User: How can a nanobody grip a site that combines greasy, largely aromatic side chains with a strand whose backbone offers hydrogen bonds and whose side chains include positive charges? The target is a Uma2 family endonuclease from an unclassified Microcoleus, possibly a single domain of it.

Target: MPYSANLKFRCVRPDSTVDFDRDVKVPNYARSGIQEVWLWDLEENCLEVYRQPTINGYTSIQKFERGQQISPLAFPDFVVSIDLILG

Starting nanobody: QVQLVESGGGSVQAGGSLRLSCAASGQTYRILAYGWFRQAPGKEREGVAALYSTIGYPYYADSVKGRFTVSLDNAKNTVYLQMNSLKPEDTALYYCAATTRGFSLNIPPGDFDYWGQGTQVTVSA

This is the structural model for those sequences.
Amino acid sequence: MPYSANLKFRCVRPDSTVDFDRDVKVPNYARSGIQEVWLWDLEENCLEVYRQPTINGYTSIQKFERGQQISPLAFPDFVVSIDLILG
Amino acid sequence: QVQLVESGGGSVQAGGSLRLSCAASGQTYRILAYGWFRQAPGKEREGVAALYSTIGYPYYADSVKGRFTVSLDNAKNTVYLQMNSLKPEDTALYYCAATTRGFSLNIPPGDFDYWGQGTQVTVSA
Repeated sequence: MPYSANLKFRCVRPDSTVDFDRDVKVPNYARSGIQEVWLWDLEENCLEVYRQPTINGYTSIQKFERGQQISPLAFPDFVVSIDLILG
Repeated sequence: QVQLVESGGGSVQAGGSLRLSCAASGQTYRILAYGWFRQAPGKEREGVAALYSTIGYPYYADSVKGRFTVSLDNAKNTVYLQMNSLKPEDTALYYCAATTRGFSLNIPPGDFDYWGQGTQVTVSA
């Protein structure tokens, strides 16, 4: 319910339009109070995880790579292997 | 571009089962998640189930949880909705959808950028 509504998953492709831009979409999510954003960067092949939204952006930004695991804030018992996301 | 074609709809008595299929074609490697939606006459389209395949998470609306199962055959690029213990209130036009841009975990229709034409499911008392 509320926790599900607060996770956004986005994919950033090298040829993506401005609506996948780190400088536009992610700051807007922070201003809107979205608690967690997972951003799959296809160029760097990593997952960026944004948490702790403020009017000025997210204050927690972590990169995850192969061999690591993460759980969404909304589902702490659901463990996702980064390898699954990155393929 | 992605194309989606649903099949498997039909008429069944309450308590019965149906399996819907959705064959995806085109740039299917770009798909991040699949969704199943339904719309009954005079009602708004509602999310039924989703498969967030990039993170390995199936999601179900409360009204169908325990009765419906979503799955994906990657080799065929086909997503399925197994519908068991069907009720008359499940009667609707069922749509398959896919997103290549991103998703939220509560099946908002606005996250999905490709849609099928729909397949009718009718459940008689």

Reply: It has to cover nonpolar surface while satisfying the polar groups it buries. In the starting design, CDR3 pairs with the backbone of target Phe9 and Cys11, CDR2 lies against a hydrophobic patch that includes target Phe9, Trp38, Phe75 and Ile85, and CDR1 reaches target Arg13 and Trp40. Numbering is sequential along each chain and follows no antibody scheme. All structures and effects on binding described here are computed predictions, with no laboratory measurement behind them.

User: Each round is compared with the parent sequence, the best design so far. What happens with Leu32Ile and Arg101Lys together?

Reply: Binder Leu32 in CDR1 rests against target Phe9, Cys11 and Trp40, while Arg101 in CDR3 pairs backbone to backbone with target Cys11. The calculation disfavors the pair. No reliable pose emerges, so the contacts cannot show which of these conservative substitutions is responsible, and the starting design stays.

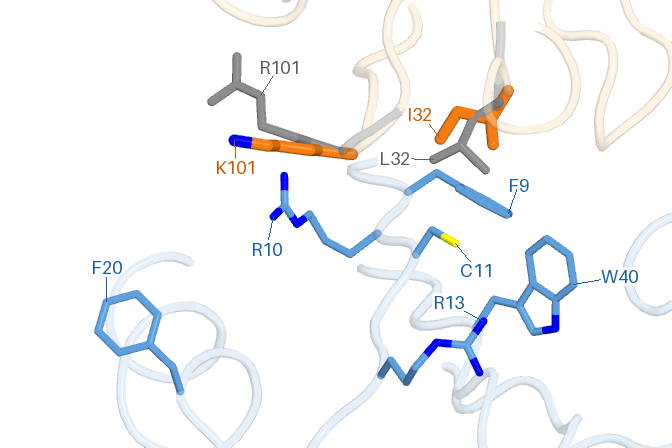
Leu32Ile and Arg101Lys near target Phe9, Arg10, Cys11 and Trp40, with old side chains gray, new ones orange and target residues blue. Dashes in these pictures mark polar contacts in a single prediction; some don't hold up in repeat predictions, and the text doesn't count them.

User: What about Thr54Ile with Tyr57Leu, both in CDR2?

Reply: Thr54 only grazes target Phe9, Leu84 and Ile85, and Tyr57 lies on target Phe75 and Phe78. This pair is strongly favored and becomes the parent sequence. Ile54 packs against target Phe9 and Ile85, while Leu57 keeps the tyrosine's partners. Elsewhere, binder Tyr59 meets target Phe75 and binder Leu105 pairs with the backbone of target Leu7, though binder Arg30 and Thr100 lose hydrogen bonds to target Arg13. Replacing a hydroxyl with hydrocarbon plausibly suits this greasy patch, but neither substitution can be credited alone.

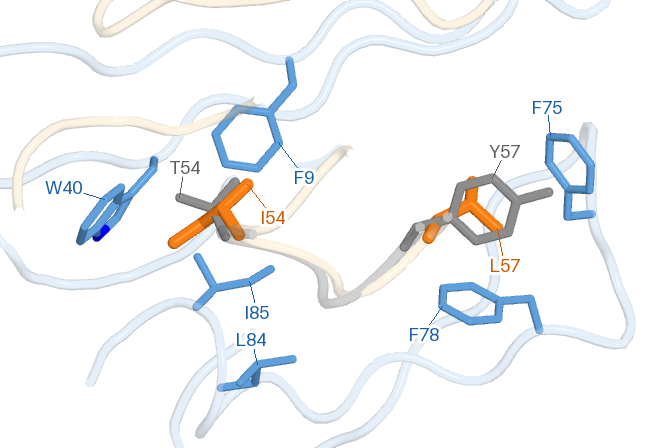
Thr54Ile and Tyr57Leu beside target Phe9, Phe75, Phe78 and Ile85.

User: How does Ile54Leu fare?

Reply: Ile54 sits against target Phe9 and Ile85. Its isomer is strongly disfavored, leaving no dependable model of the complex. Since the two are similarly hydrophobic, shape probably matters: isoleucine and the earlier threonine both branch at the beta carbon, whereas leucine branches farther out.

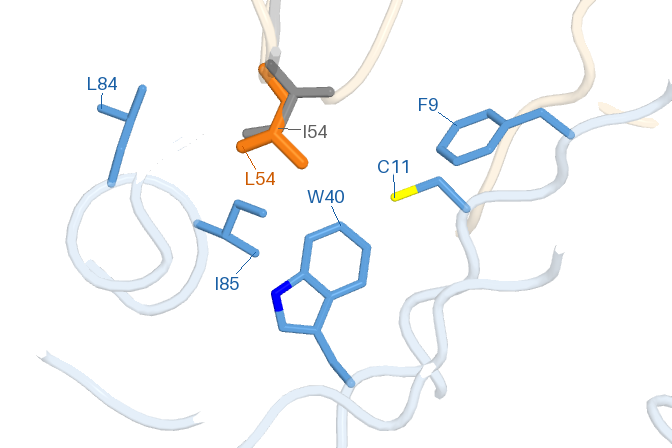
Ile54Leu among target Phe9, Trp40, Leu84 and Ile85.

User: And Ile55Tyr, next door?

Reply: Ile55 nestles among target Phe9, Trp38, Val80 and Ile85. The calculation comes down heavily against tyrosine and cannot place the nanobody with confidence. A long ring with a polar tip may be too much for this nonpolar hollow.

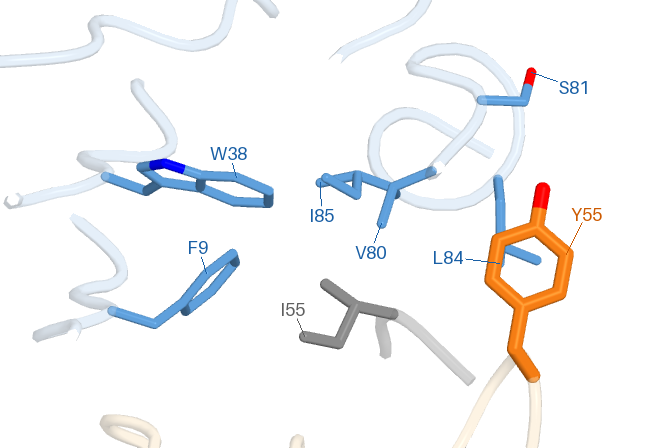
Ile55Tyr laid onto the parent's pose, with target Phe9, Trp38, Val80 and Ile85.

User: What does Ser104Arg do in CDR3?

Reply: Ser104 hydrogen-bonds to target Lys8. Arginine is disfavored by a wide margin, and the pose becomes uncertain. A likely difficulty is that it brings bulk and positive charge next to that lysine.

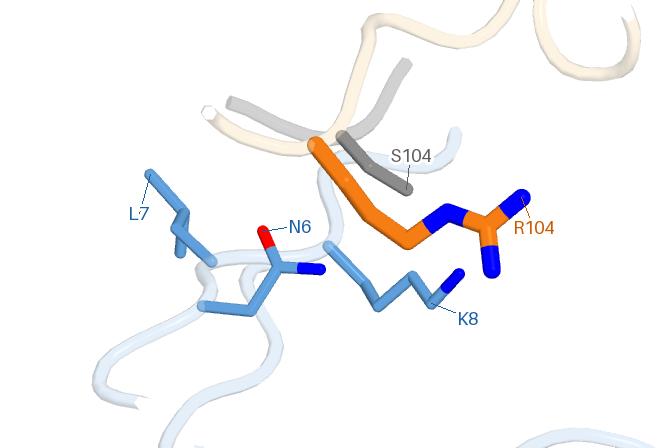
Ser104Arg laid onto the parent's pose, alongside target Asn6, Leu7 and Lys8.

User: What comes of Phe103Leu?

Reply: Binder Phe103 both packs against target Phe9 and hydrogen-bonds with it, backbone to backbone. The substitution is strongly disfavored, with no trustworthy pose. Leucine offers the same backbone groups, so the ring may be what holds this stretch of CDR3 in position.

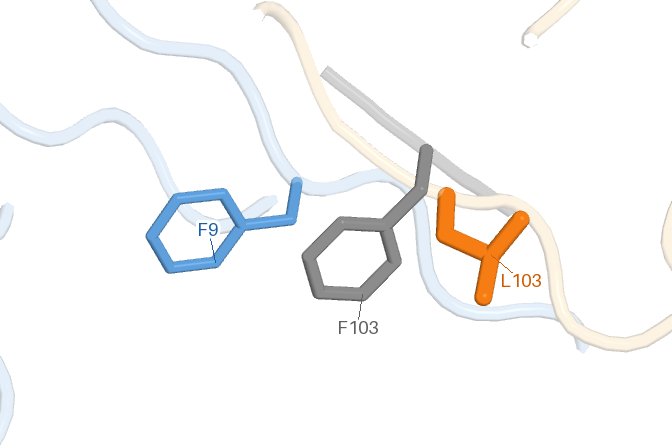
Phe103Leu overlaid on the parent's pose next to target Phe9.

User: Suppose Phe103Leu comes with Leu105Phe?

Reply: Phe103 engages target Phe9, while Leu105 pairs with the backbone of target Leu7 and touches target Leu7 and Phe75. The calculation strongly disfavors the swap and finds no convincing placement. A ring two positions along apparently cannot replace the one at 103, although the effect of Leu105Phe alone is unknown.

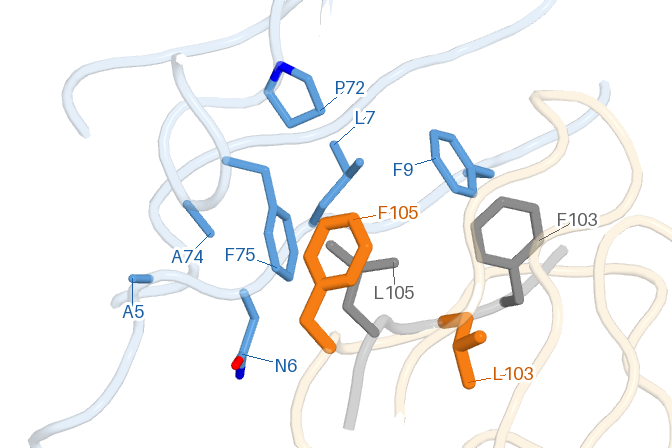
Phe103Leu and Leu105Phe with target Leu7, Phe9 and Phe75.

User: How about Arg101Glu?

Reply: Arg101 bonds to the backbone of target Cys11, with its positive charge close to target Arg10 and Lys25. Glutamate is favored by the calculation and joins the parent sequence. The backbone bond persists and no salt bridge appears, so the predicted gain probably comes from relieving repulsion.

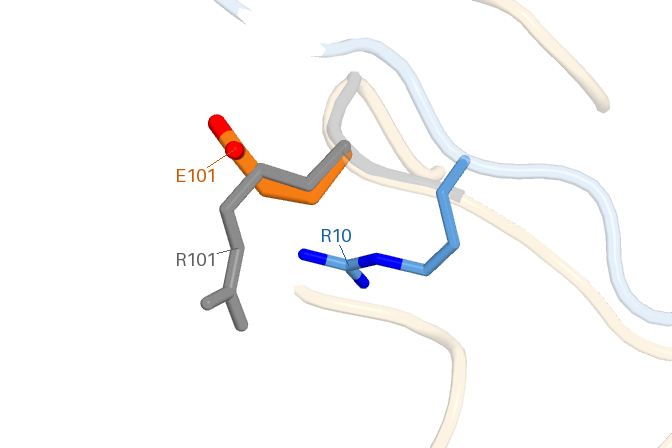
Arg101Glu beside target Arg10.

User: What is the result for Phe103Gly?

Reply: Phe103 still supplies packing and backbone pairing at target Phe9. Glycine is heavily disfavored, and no reliable complex is predicted. Removing the side chain likely costs the packing and loosens the loop as well.

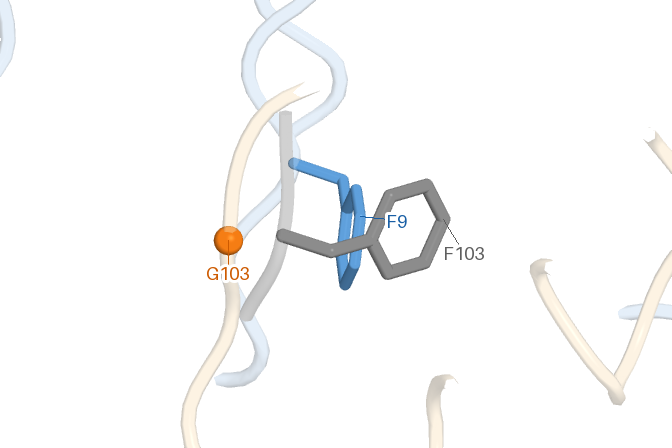
Phe103Gly next to target Phe9.

User: And Leu57Lys together with Ser104Leu?

Reply: Leu57 covers target Phe75 and Phe78, and Ser104 hydrogen-bonds to target Lys8. This round is strongly disfavored and yields no settled pose. Placing a charge on the aromatic patch could be responsible, as could exchanging a small hydroxyl-bearing residue for a larger nonpolar one.

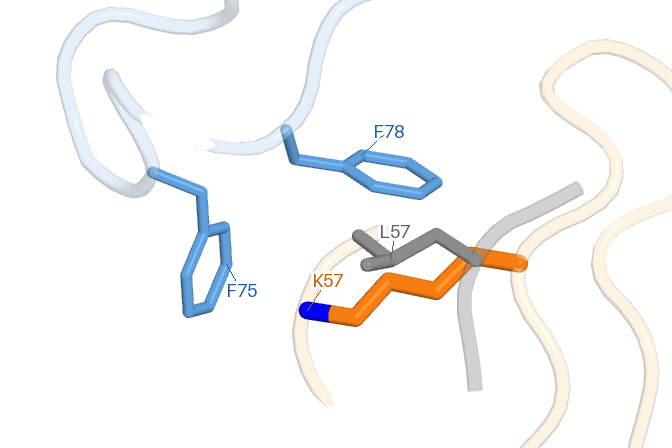
Leu57Lys beside target Phe75 and Phe78.

User: What follows from Ile55Phe plus Phe103Asp?

Reply: Both binder residues touch target Phe9, and Ile55 also contacts target Trp38, Val80 and Ile85. The calculation disfavors the combination by a large margin, leaving the pose unresolved. Crowding at 55 and a charge replacing the ring at 103 are both plausible causes, but they cannot be separated here.

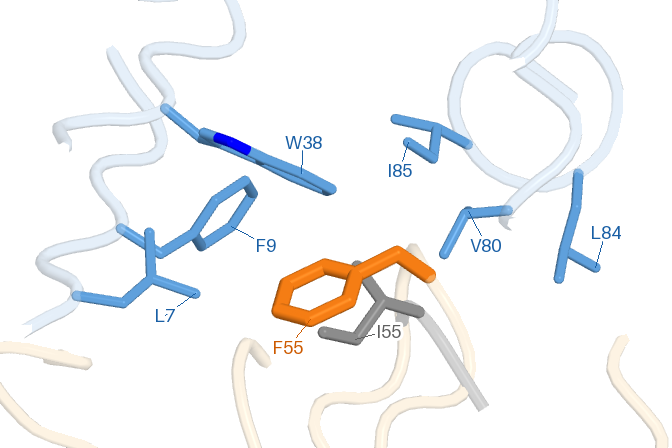
Ile55Phe among target Phe9, Trp38, Val80 and Ile85.

User: How do Leu57Trp and Asn106Gln compare with the parent sequence?

Reply: Leu57 lies on target Phe75 and Phe78, while Asn106 just brushes target Tyr3. Together the substitutions are strongly disfavored. Trp57 still reaches both phenylalanines and Gln106 has no lasting contact, but binder Ile55 loses target Phe9 and binder Tyr59 loses target Phe75. The large indole may displace its neighbors, though a contribution from Gln106 cannot be excluded.

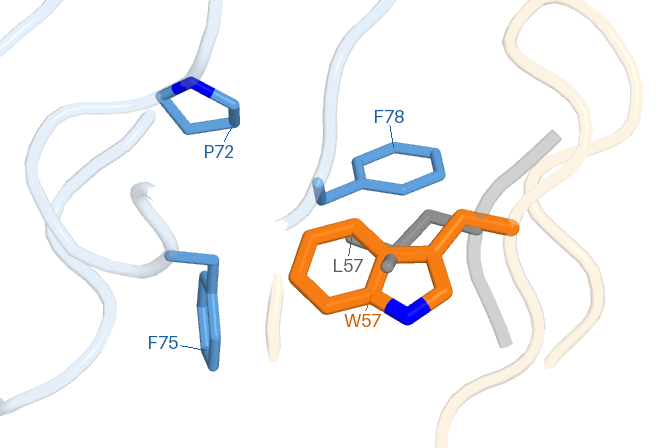
Leu57Trp with target Pro72, Phe75 and Phe78.

User: What does Gly102Ser change?

Reply: Gly102 makes only glancing contact with target Phe9 and Arg10. The calculation is essentially indifferent, so glycine stays. Ser102 packs against target Arg10, and binder Asp111 gains a salt bridge to target Lys8, yet these added contacts bring no clear predicted benefit.

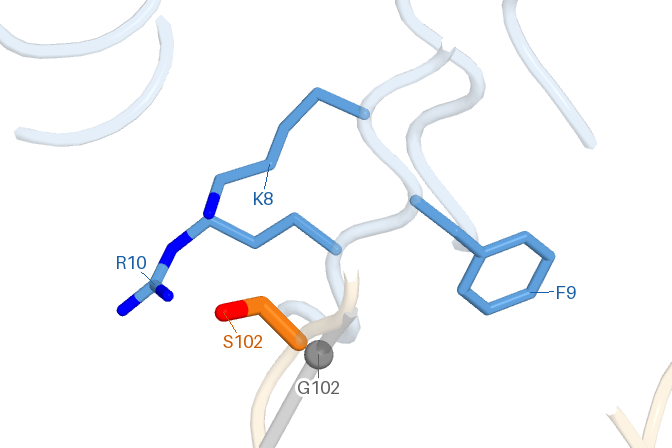
Gly102Ser alongside target Lys8, Phe9 and Arg10.

User: What about Ile54Arg with Leu105Gly?

Reply: In the current parent, Ile54 contacts target Phe9, Trp40 and Ile85, and Leu105 holds target Leu7 and Phe75. The pair is strongly disfavored. The nanobody shifts: Arg54 lies against target Trp40 and hydrogen-bonds to the backbone of target Ile85, while Gly105 merely skims target Tyr3 and Asn6. Binder Leu32 and Tyr52 find new contacts, but Glu101 and Phe103 lose their backbone pairing with the target strand. Removing hydrophobic anchors from both loops probably lets the interface slip.

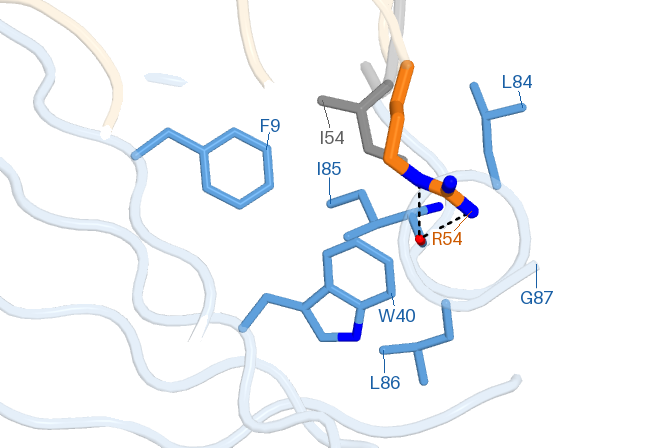
Ile54Arg near target Phe9, Trp40 and Ile85.

User: And Asn106Glu?

Reply: Asn106 lightly touches target Tyr3. Glutamate is neither favored nor disfavored, and is not carried forward. It only grazes target Tyr3, Ser4 and Ala5, which suggests a peripheral position where the charge matters little.

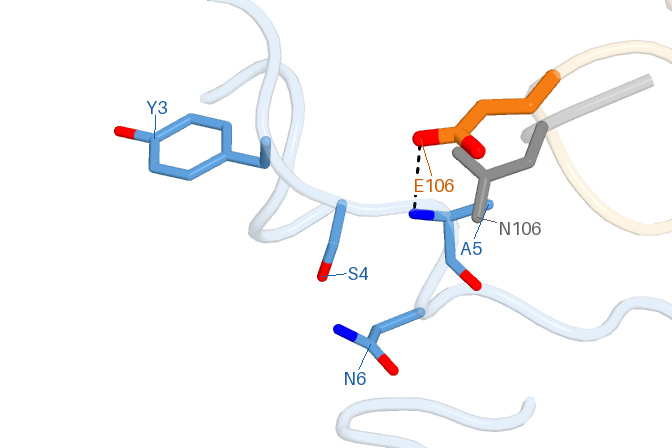
Asn106Glu near target Tyr3, Ser4 and Ala5.

User: How does the calculation treat Phe103Met?

Reply: Phe103 lies against target Phe9 and pairs with its backbone. Methionine is strongly disfavored. It makes only faint contact with target Leu7 and Lys8. Binder Glu101 gains salt bridges to target Arg10 and Lys25 but loses its backbone bond to Cys11, while binder Leu32 and Leu105 lose their packing against target Trp40 and Leu7, respectively. A flexible chain seems unable to keep the loop aligned as the ring does, and the new charge pairs do not compensate.

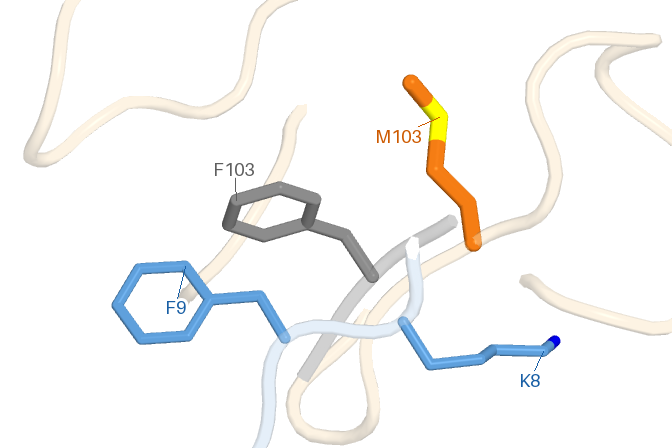
Phe103Met beside target Lys8 and Phe9.

User: What happens with Arg30Lys and Pro108Ser?

Reply: Arg30 in CDR1 sits near the like charge of target Arg13, and Pro108 in CDR3 has no consistent target contact. The calculation favors this pair, and both enter the parent sequence. Lys30 just brushes target Leu84, and Ser108 finds no steady partner. Binder Tyr29 now packs against target Arg13 and Leu42, and binder Thr100 hydrogen-bonds to that arginine, although binder Tyr59 leaves target Phe75. Less repulsion around Arg13 may explain the gain, but so might a change in CDR3 flexibility.

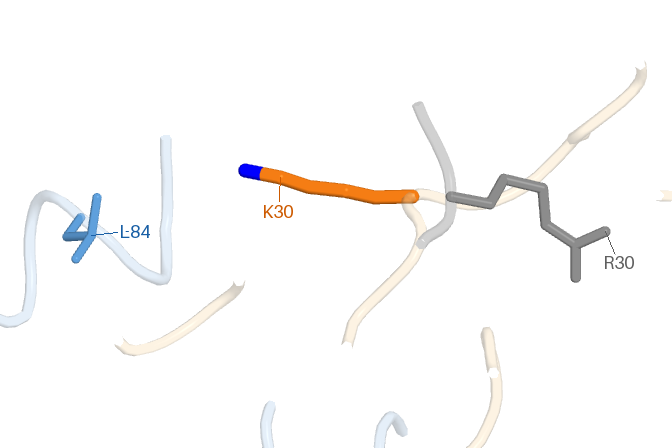
Arg30Lys with target Leu84.

User: What about Ser104Thr?

Reply: In this parent, Ser104 only skims target Leu7 and Lys8. The calculation rates the two about level, so serine remains. Thr104 packs against target Asn6 and hydrogen-bonds to Lys8, suggesting that either small hydroxyl-bearing residue fits.

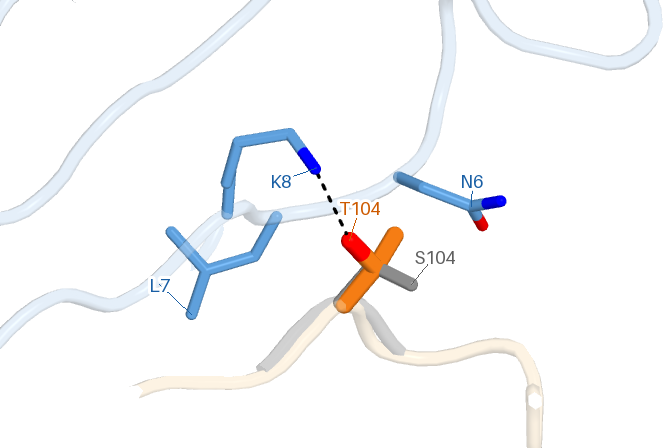
Ser104Thr alongside target Asn6, Leu7 and Lys8.

User: And Leu32Glu with Gly56Pro?

Reply: Leu32 rests on target Phe9 and Trp40, while Gly56 in CDR2 grazes target Phe78 and Leu84. The pair is disfavored by the calculation. Glu32 contacts target Cys11 in place of the aromatic rings, and Pro56 meets target Phe78. Despite some new contacts elsewhere, binder Tyr29, Ile54 and Ile55 lose target Leu42, Trp40 and Phe9, respectively. A carboxylate may suit the aromatic surface poorly, or proline may reshape CDR2.

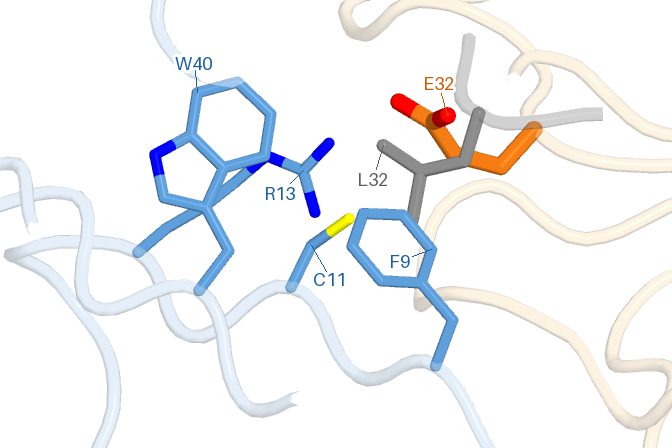
Leu32Glu among target Phe9, Cys11, Arg13 and Trp40.

User: Which design comes out best overall?

Reply: It is the one carrying Arg30Lys, Thr54Ile, Tyr57Leu, Arg101Glu and Pro108Ser. The calculation strongly favors it over the start and predicts its interface with confidence, though whether it really binds is unknown.

Final nanobody: QVQLVESGGGSVQAGGSLRLSCAASGQTYKILAYGWFRQAPGKEREGVAALYSIIGLPYYADSVKGRFTVSLDNAKNTVYLQMNSLKPEDTALYYCAATTEGFSLNISPGDFDYWGQGTQVTVSA

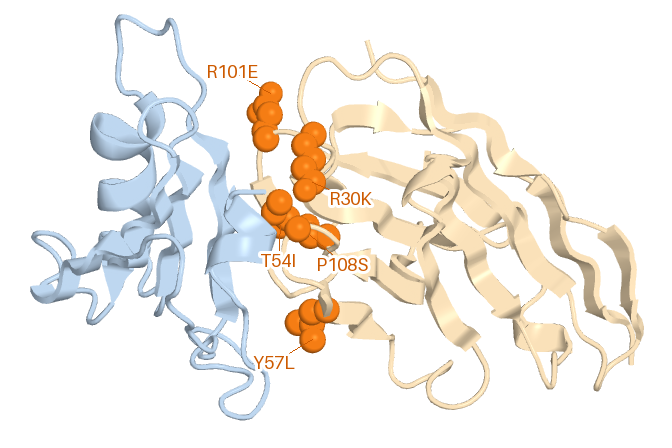
The whole final complex, with the target pale blue, the binder pale orange and side chains that differ from the start as orange spheres.

User: What does this target want from a binder?

Reply: The predictions favor closely fitted aliphatic side chains on its hydrophobic patch. Binder Leu32, Ile54 and Ile55 surround target Phe9, and binder Leu57 covers target Phe75 and Phe78. The case is clearest for the isoleucines, where single substitutions, leucine at 54 or tyrosine at 55, are strongly disfavored. Charges at 32 or 57 and tryptophan at 57 also look unpromising, though that evidence comes from paired substitutions.

Along the target strand, the predictions favor a CDR3 that keeps its backbone pairing, with Phe103 against target Phe9 and Leu105 against target Leu7 and Phe75. Every replacement tried for Phe103 is strongly disfavored. Near the target's basic residues, they prefer glutamate to arginine at binder position 101 and a small hydroxyl-bearing side chain to arginine at 104, while binder Tyr29 and Thr100 engage target Arg13. Binder positions 102 and 106 allow some variation. The changes to avoid, as modelled, are adding positive charge beside the strand, adding bulk in the hydrophobic patch, and trading backbone pairing and nonpolar packing for new polar contacts.